The target was a CheW-like domain-containing protein from a Pseudomonadota bacterium.

Target sequence: MSGNLGHMLPSLSSTTLEVVIFFAGGQRCAMEARQVRALRPLFQEDNENYPAIDPLLGLPEQNKASSHRQILTIRLPESDVELSVAAPVELRELACDLIHPLPDLVAARTQLRGLCALVMETDGLTLIFDLRNLFTDF

Starting nanobody, numbered sequentially along the chain: QVQLQESGGGLVQAGGSLRLSCAVSGITLSLYSSYWYRQAPGKQRELVAIIEIDGSTQYADSAKGRFTISRDNTKNTVYLQMDNLKPEDTAVYYCNALDIADDYWGQGTQVTVSS

Predicted structure:
């Protein structure tokens, strides 16, 4: 059940959703900002110590970044998880009327784990992920 | 408008010391974790030192025991004290202030260690 995105969005009176924008698998991605606890840099010697977010979302891992890696701390119900992500990571507000939930059939068939919505803007497509249930399958 | 301005770089003999400063305007530095990075010619930029909001510090293996990051909240300035400098420390040094909303960079200051 791809479900009811009402739980993902701010209150029905809100016109925007605050999100964290990041790139994974060469694709512009977003998640709700309230799911992110922290962002911090990574020492070069620690590059292998943190799982990359890309394959956890079902996206190919990018090994040739032009920028440095950062650690994104994701807030989960039982404990936080720390994931390696390519810089830059940006905070933005997305207009709620531009957010298009996946149809149920598409959501059931997608291999992109946690994908729940899309935003199409003049600068391209953004994939919106909900990570709350991603780590309960592990 | 946010500005981060590094200073204190220059030419120094191996074994010498330099103190880099990063003067910050437009934000309150104590609300951010702050970082020093460096980039040597032909290499990727690497993190050298961290000072977190609570004042705790961390260092790259290459800098431990020789470099000290500090912050003066009254002057809104971050410092990097570099002692016992080696030719491999030659690089452009950048300060950075980061939180989830903002990622601010200075323009860098050159450090050259000769021997």
């Amino acid at each position: 059940m791809s479900g009811n995105l009402g739980h993902m969005l701010p209150s029905l009176s809100s016109t925007t959703l605050e999100v964290v924008i990041f790139f994974a698998g060469g694709q512009r991605c977003a998640m709700e900002a309230r799911q992110v606890r922290a962002l911090r840099p990574l020492f070069q010697e620690d590059n292998e110590n943190y799982p990359a977010i890309d394959p956890l979302l079902g996206l190919p891992e990018q090994n040739k970044a032009s920028s440095h890696r950062q650690i994104l701390t994701i807030r989960l119900p039982e404990s936080d998880v720390e994931l390696s992500v390519a810089a830059p990571v940006e905070l933005r507000e997305l207009a709620c009327d531009l957010i298009h939930p996946l149809p149920d059939l598409v959501a059931a068939r997608t291999q992109l784990r946690g994908l729940c919505a899309l935003v199409m803007e003049t600068d391209g497509l953004t994939l919106i992920f909900d990570l709350r249930n991603l780590f309960t399958d592990f | 408008q946010v500005q981060l301005q590094e200073s204190g770089g220059g030419l120094v003999q191996a074994g010498g010391s330099l103190r880099l400063s990063c003067a910050v305007s437009g934000i309150t530095l104590s609300l951010y974790s702050s970082y020093w990075y460096r980039q040597a010619p032909g290499k990727q930029r690497e993190l050298v030192a961290i000072i977190e909001i609570d004042g705790s510090t961390q260092y790259a293996d290459s800098a431990k025991g020789r470099f000290t990051i500090s912050r003066d909240n009254t002057k809104n300035t971050v410092y990097l004290q570099m002692d016992n400098l080696k030719p491999e420390d030659t690089a452009v040094y950048y300060c950075n202030a980061l939180d989830i909303a903002d990622d601010y960079w200075g323009q860098g200051t050159q450090v050259t260690v000769s021997s």

All structures and changes in binding described here were predicted by computation, and none was measured.

The first design carried Y35->H/D102->N. In the starting nanobody, Y35 of CDR1 lay against target P41, while D102 of CDR3 had no consistent partner on the target. The modelled interaction got stronger, and this design became the running best. H35 kept the contact with P41, binder I50 now reached the same proline, and N102 remained unengaged. The smaller imidazole may have let the binder settle more closely around P41, although this comparison did not separate the two substitutions.

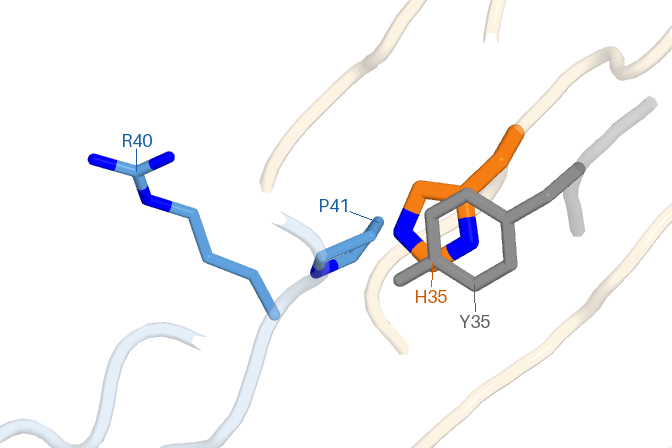
Y35->H beside target R40 and P41, with the old side chain in gray, the new one in orange and target residues in blue. In every panel, a dashed line is a polar contact in that particular model; only those that persist from model to model count as bonds in the text.

H35->Y put tyrosine back in place of the histidine resting on target P41, while retaining N102. The design ranked lower and was dropped. Y35 still met P41, and framework contacts appeared elsewhere, binder Y37 and W105 with target H68 and binder Q44 with target A65. Histidine was therefore preferred in its own right, perhaps because the larger ring tilted the binder toward a less favorable set of contacts.

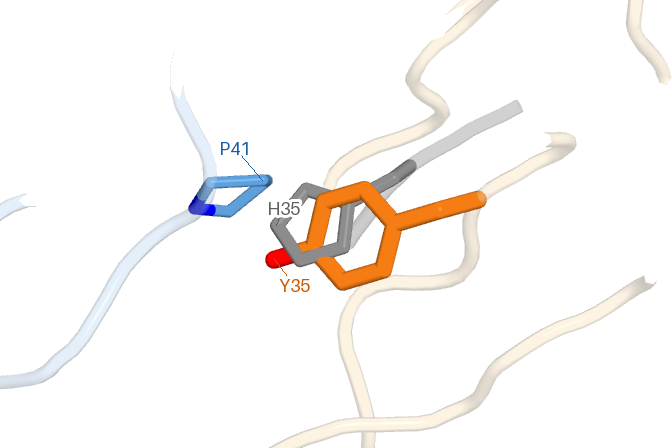
H35->Y shown with target P41.

In CDR3, I100->L changed a residue that sat among the hydrophobic target side chains V20, V36 and L39. The substitution was predicted to be tolerated, with about the same rank, and I100 was kept. Leucine touched V20 and V36 but no longer L39. The patch apparently accepted an aliphatic side chain of this size with either branching pattern.

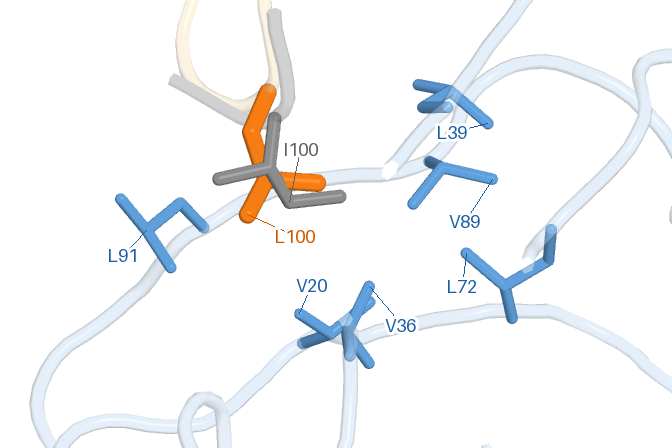
I100->L among target V20, V36, L39, L72, V89 and L91.

Y59->S removed an aromatic ring from a CDR2 position that only grazed target F43. This was predicted to destabilize the complex, and the running best stood. Serine was just as marginally in touch with F43, so the target contacts did not explain the loss. A small polar residue may have given less support to the neighboring binder residues Q58 and A60, which lay against F43.

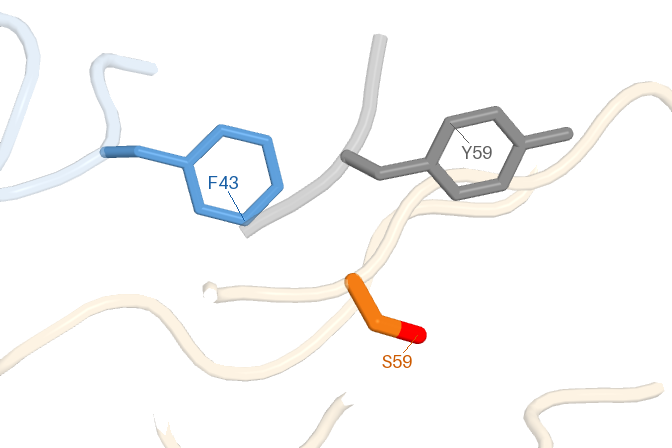
Y59->S shown with target F43.

Y59->L placed an aliphatic side chain at the same position on the fringe of target F43. It ranked higher and was carried forward. Leucine also made only glancing contact with F43, and binder I100 lost its contact with target V36, so no new interaction accounted for the gain. An effect on local packing within the nanobody was one possibility.

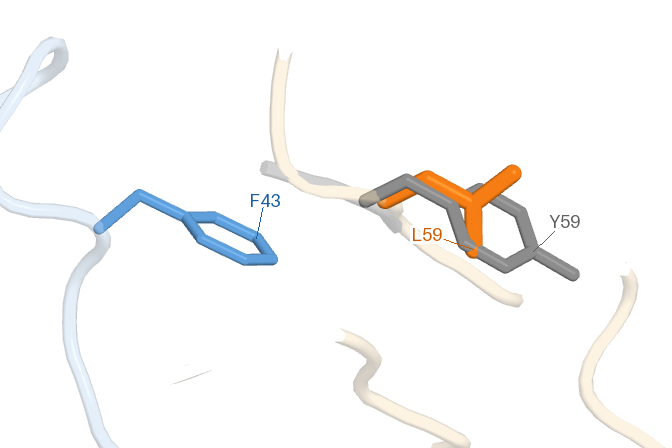
Y59->L shown with target F43.

The next design combined two CDR2 substitutions, E52->P/I53->D. Binder E52 had rested on target R40 and formed a salt bridge with it, but also lay near the like charge of target E82; I53 had no persistent contact. The pair was predicted to be advantageous and entered the running best. P52 stayed against R40, D53 formed a salt bridge with target R37, and binder I100 regained target V36 while leaving L91. Moving the negative charge along by one residue plausibly relieved repulsion from E82, and proline may also have stiffened the loop.

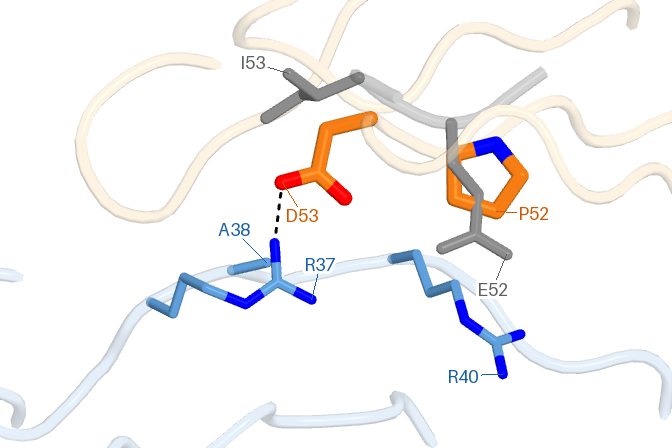
E52->P/I53->D beside target R37, A38 and R40.

S33->H/L59->F altered the CDR1 serine that lay against target R40, together with the leucine at the edge of target F43. The modelled interaction became much weaker, and neither change was kept. H33 found no stable partner and F59 remained peripheral. Binder P52 lost R40 and the D53 salt bridge to target R37 broke, while binder Y37, L47 and A101 picked up target H68, L42 and L91, respectively. The losses suggested that histidine was too bulky beside R40, although it was not tested alone.

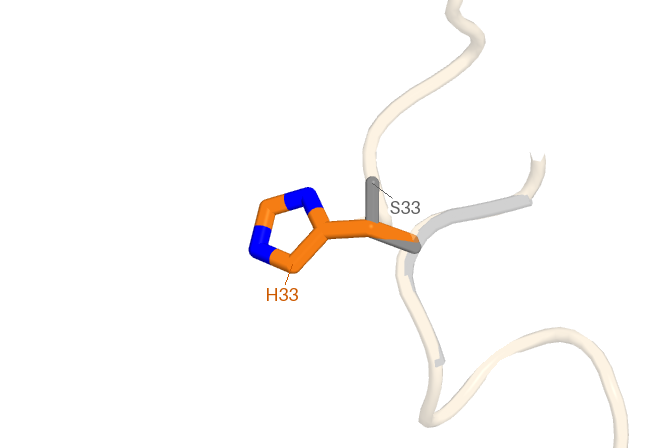
S33->H with the old binder laid onto the new pose, where no target residue is near enough to be drawn.

D53->L/I100->R replaced both the aspartate paired with target R37 and the isoleucine lodged against target V20, V36 and L39. This design ranked far lower and was discarded. It could not be placed reliably on the target, leaving its contacts unknown. A charged arginine in the hydrophobic patch seemed the likelier cause, but removal of the salt bridge could have contributed.

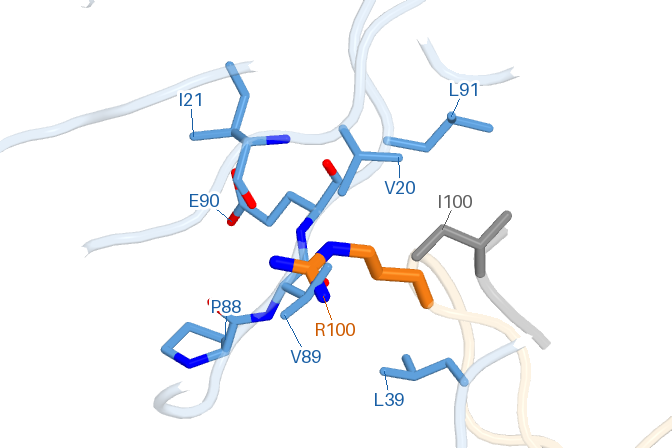
I100->R, with the variant laid onto the earlier design's pose, among target V20, I21, L39, P88, V89, E90 and L91.

Two CDR3 residues changed in L98->I/I100->T: L98, which touched target L39 and R40, and I100, which touched target V20, V36 and L39. The combination was predicted to be severely damaging and was not retained. No dependable binding orientation emerged. Threonine would offer less nonpolar surface to the patch, and isoleucine branches closer to the backbone than leucine, so either could have spoiled the fit of the loop.

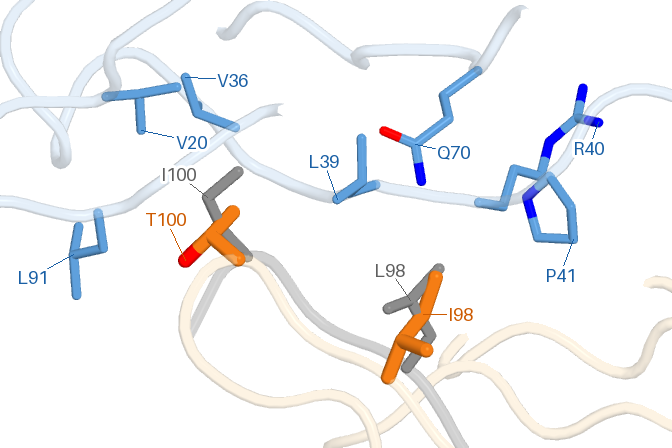
L98->I/I100->T with target V20, V36, L39, R40, P41, Q70 and L91.

P52->E restored glutamate at the CDR2 position adjoining target R40, this time next to binder D53. The modelled interaction got weaker, so proline stayed. E52 only brushed R40 and did not recover its earlier salt bridge; binder S33 also lost R40, and D53 lost its pairing with target R37. This supported a contribution from proline itself in this background, probably in holding the loop against the two arginines.

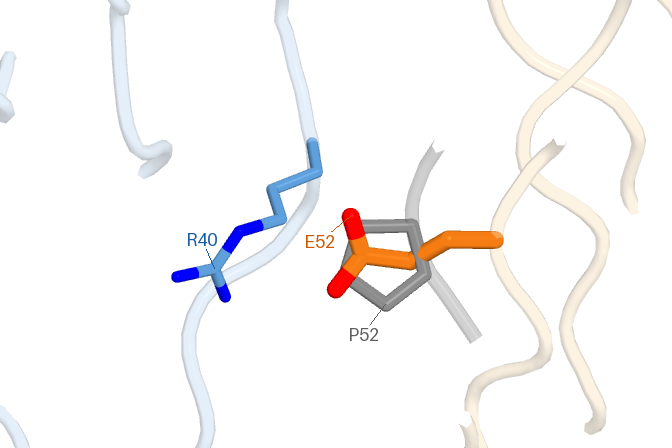
P52->E shown with target R40.

With S33->V/L59->M, the serine next to target R40 became a branched hydrophobic residue, and the leucine skirting target F43 became a more flexible one. A large destabilization of the complex was predicted, and the running best was unchanged. The binder's position was too uncertain to assign contacts. Crowding at position 33 was again a plausible cause, with the share of M59 unresolved.

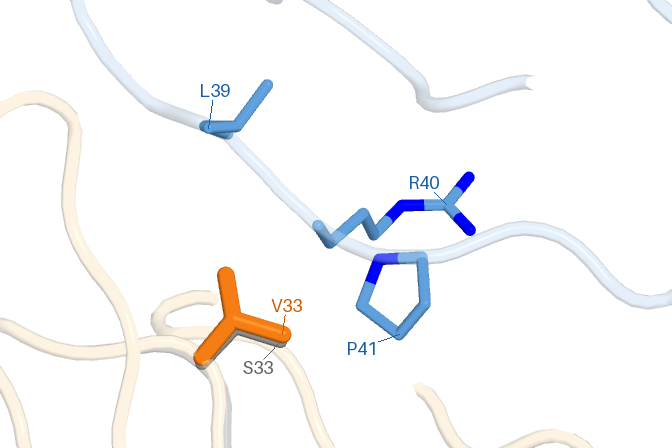
S33->V, with the variant superimposed on the earlier design's pose, beside target L39, R40 and P41.

L31->D/D53->I added a charge at a CDR1 position without a regular target contact and removed the one paired with target R37. The rank was essentially unchanged, and the design was not adopted. D31 stayed unengaged, and I53 lightly touched target R37 and A38. Binder I100 gained target L91, while binder D61 lost its backbone hydrogen bond with target E45. The R37 salt bridge thus appeared dispensable, unless the other changes made up for it.

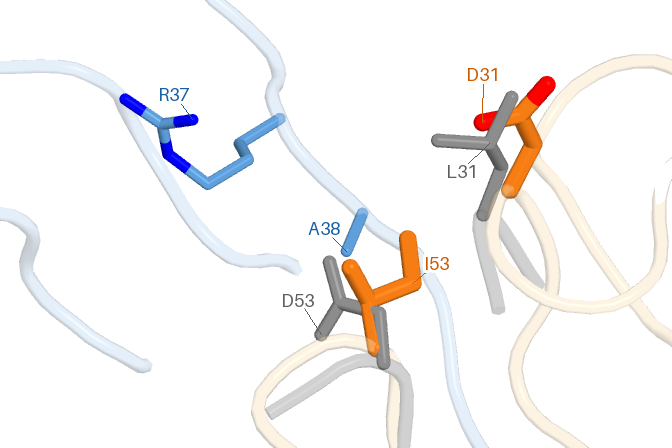
L31->D/D53->I shown with target R37 and A38.

S33->P/L59->Y returned to the serine against target R40 and the leucine bordering target F43. It ranked far below the running best and was set aside, with no trustworthy model of the complex. Tyrosine had already ranked below leucine at position 59. Proline, which lacks a backbone amide hydrogen, may in addition have distorted the end of CDR1.

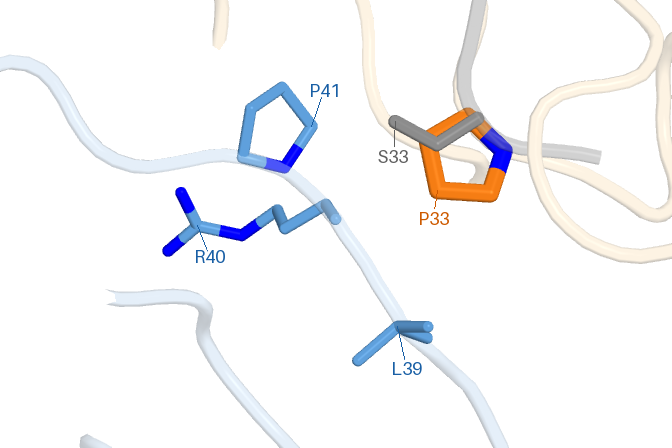
S33->P, with the variant laid onto the earlier design's pose, beside target L39, R40 and P41.

In S33->W/H35->R, the CDR1 residues touching target R40 and P41, respectively, were both enlarged. The predicted effect was heavily damaging, and both were rejected. The bound arrangement could not be established. Tryptophan probably exceeded the space available, and arginine would have brought a positive charge close to R40, but the two effects were not separated.

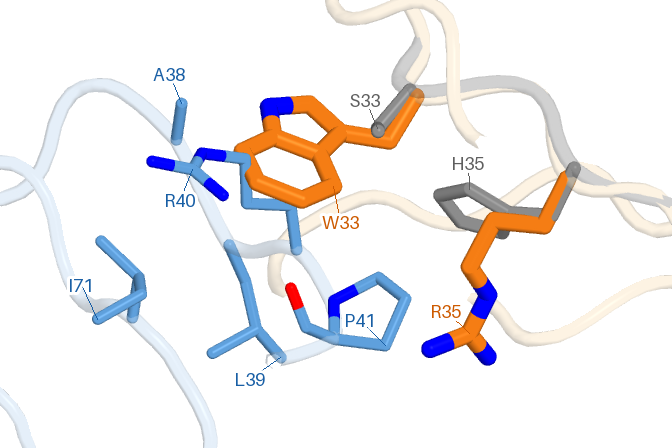
S33->W/H35->R, with the variant overlaid on the earlier design's pose, near target A38, L39, R40, P41 and I71.

I50->M/A101->I changed a CDR2 residue lying across target P41 and F43 and a CDR3 residue just within reach of target L91. The modelled interaction weakened greatly, and the design was dropped. M50 touched target R40 as well as P41 and F43, I101 settled against L91, and binder I100 reached target A38. However, binder S33 and P52 both lost R40, and D53 lost target R37. The added length or bulk may have made local contacts at the cost of displacing the loops from the arginines.

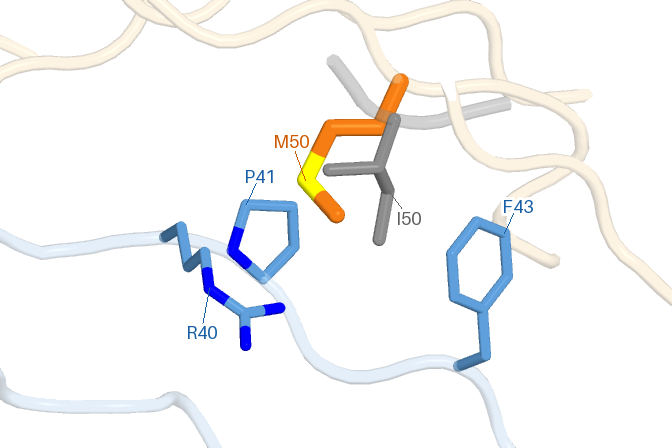
I50->M beside target R40, P41 and F43.

I100->R was then made alone, at the CDR3 contact with target V20, V36 and L39. It was predicted to destabilize the complex strongly, and isoleucine was retained. The binder shifted, with R100 lying against target V36 and R37 and hydrogen bonding to the backbone of target A33. Binder Y37 and L47 met target H68 and L42, and binder D103 formed a hydrogen bond with target Q70, but binder S33, P52 and D53 lost their arginine partners. This substitution was thus sufficient for a large loss, presumably because the nonpolar patch could not house a long, charged side chain.

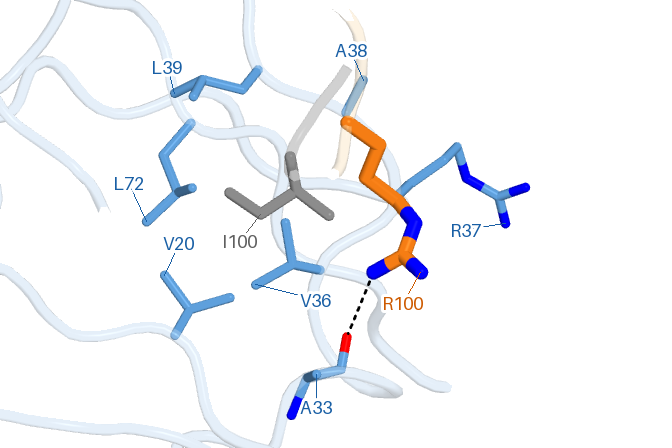
I100->R among target V20, A33, V36, R37, A38, L39 and L72.

P52->Y/L98->M affected two neighbors of target R40, the CDR2 proline and the CDR3 leucine that also touched target L39. The design ranked much lower and was not carried forward. Without a reliable bound structure, contacts could not explain the result. Loss of the proline's rigidity, the bulk of tyrosine or a poorer fit of methionine could each have been responsible.

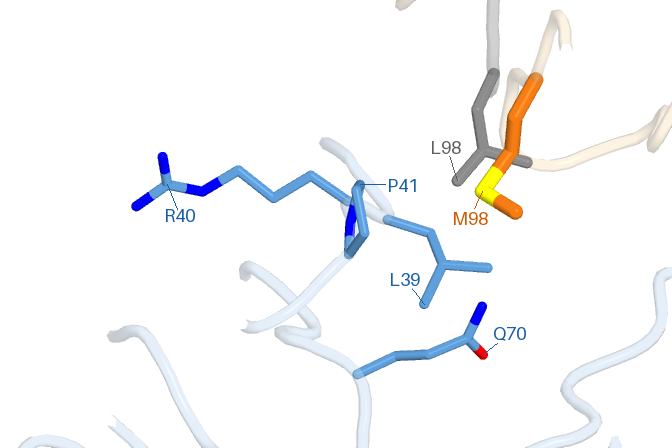
L98->M with target L39, R40, P41 and Q70.

D53->Y/L59->F put aromatic rings in place of the aspartate bridged to target R37 and the leucine at the margin of target F43. The pair was predicted to be tolerated, with no clear gain, and the running best remained. Y53 lay against target R37 and A38, while F59 still only skimmed F43. Binder Q58 gained a hydrogen bond to target Y50, and binder I100 reached target L91; these contacts may have offset the lost salt bridge. The tolerance of F59 here also pointed to histidine as the main liability in S33->H/L59->F.

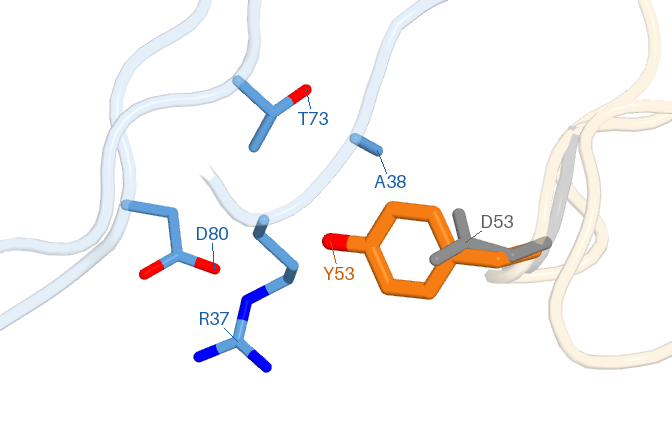
D53->Y beside target R37, A38, T73 and D80.

The best design overall carried Y35->H/E52->P/I53->D/Y59->L/D102->N. It ranked far higher than the starting nanobody, and its interface was predicted with confidence.

Final sequence: QVQLQESGGGLVQAGGSLRLSCAVSGITLSLYSSHWYRQAPGKQRELVAIIPDDGSTQLADSAKGRFTISRDNTKNTVYLQMDNLKPEDTAVYYCNALDIANDYWGQGTQVTVSS

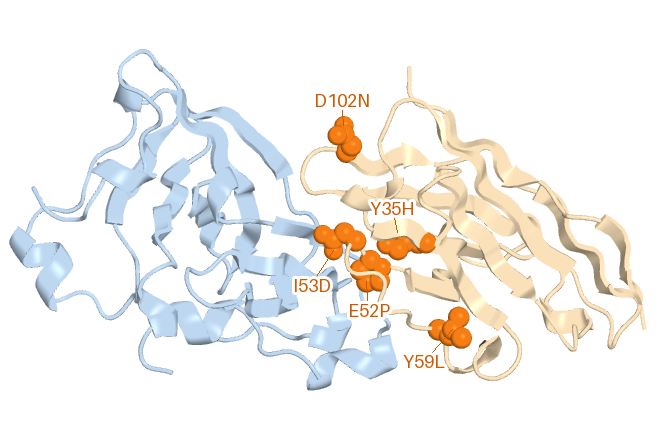
The whole final complex, with the target in pale blue, the binder in pale orange and the side chains that differ from the start as orange spheres.

Taken together, the predictions favored a binder that fitted closely along the target from V36 to F43. In CDR3, they favored a medium-sized aliphatic residue, isoleucine or leucine, at position 100 against the patch of target V20, V36 and L39, with L98 beside target L39 and R40. Target P41 and F43 were covered by binder H35, L47, I50, Q58 and A60, with histidine preferred over tyrosine at 35, and binder D61 met target E45. Around target R40, the favored arrangement was a small serine at binder position 33 and a proline at 52.

Binder position 53 was more permissive: aspartate paired with target R37, but isoleucine and tyrosine were tolerated in double substitutions. At binder position 59, leucine ranked above tyrosine and tyrosine above serine, despite little target contact, and no separate benefit was established for N102. The predictions argued against arginine at 100, against glutamate at 52 and, on the evidence of paired substitutions only, against replacing S33 with larger residues or proline. Extra framework contacts with target H68 never accompanied a gain, and new contacts elsewhere did not compensate when S33, P52 and D53 came away from the two target arginines.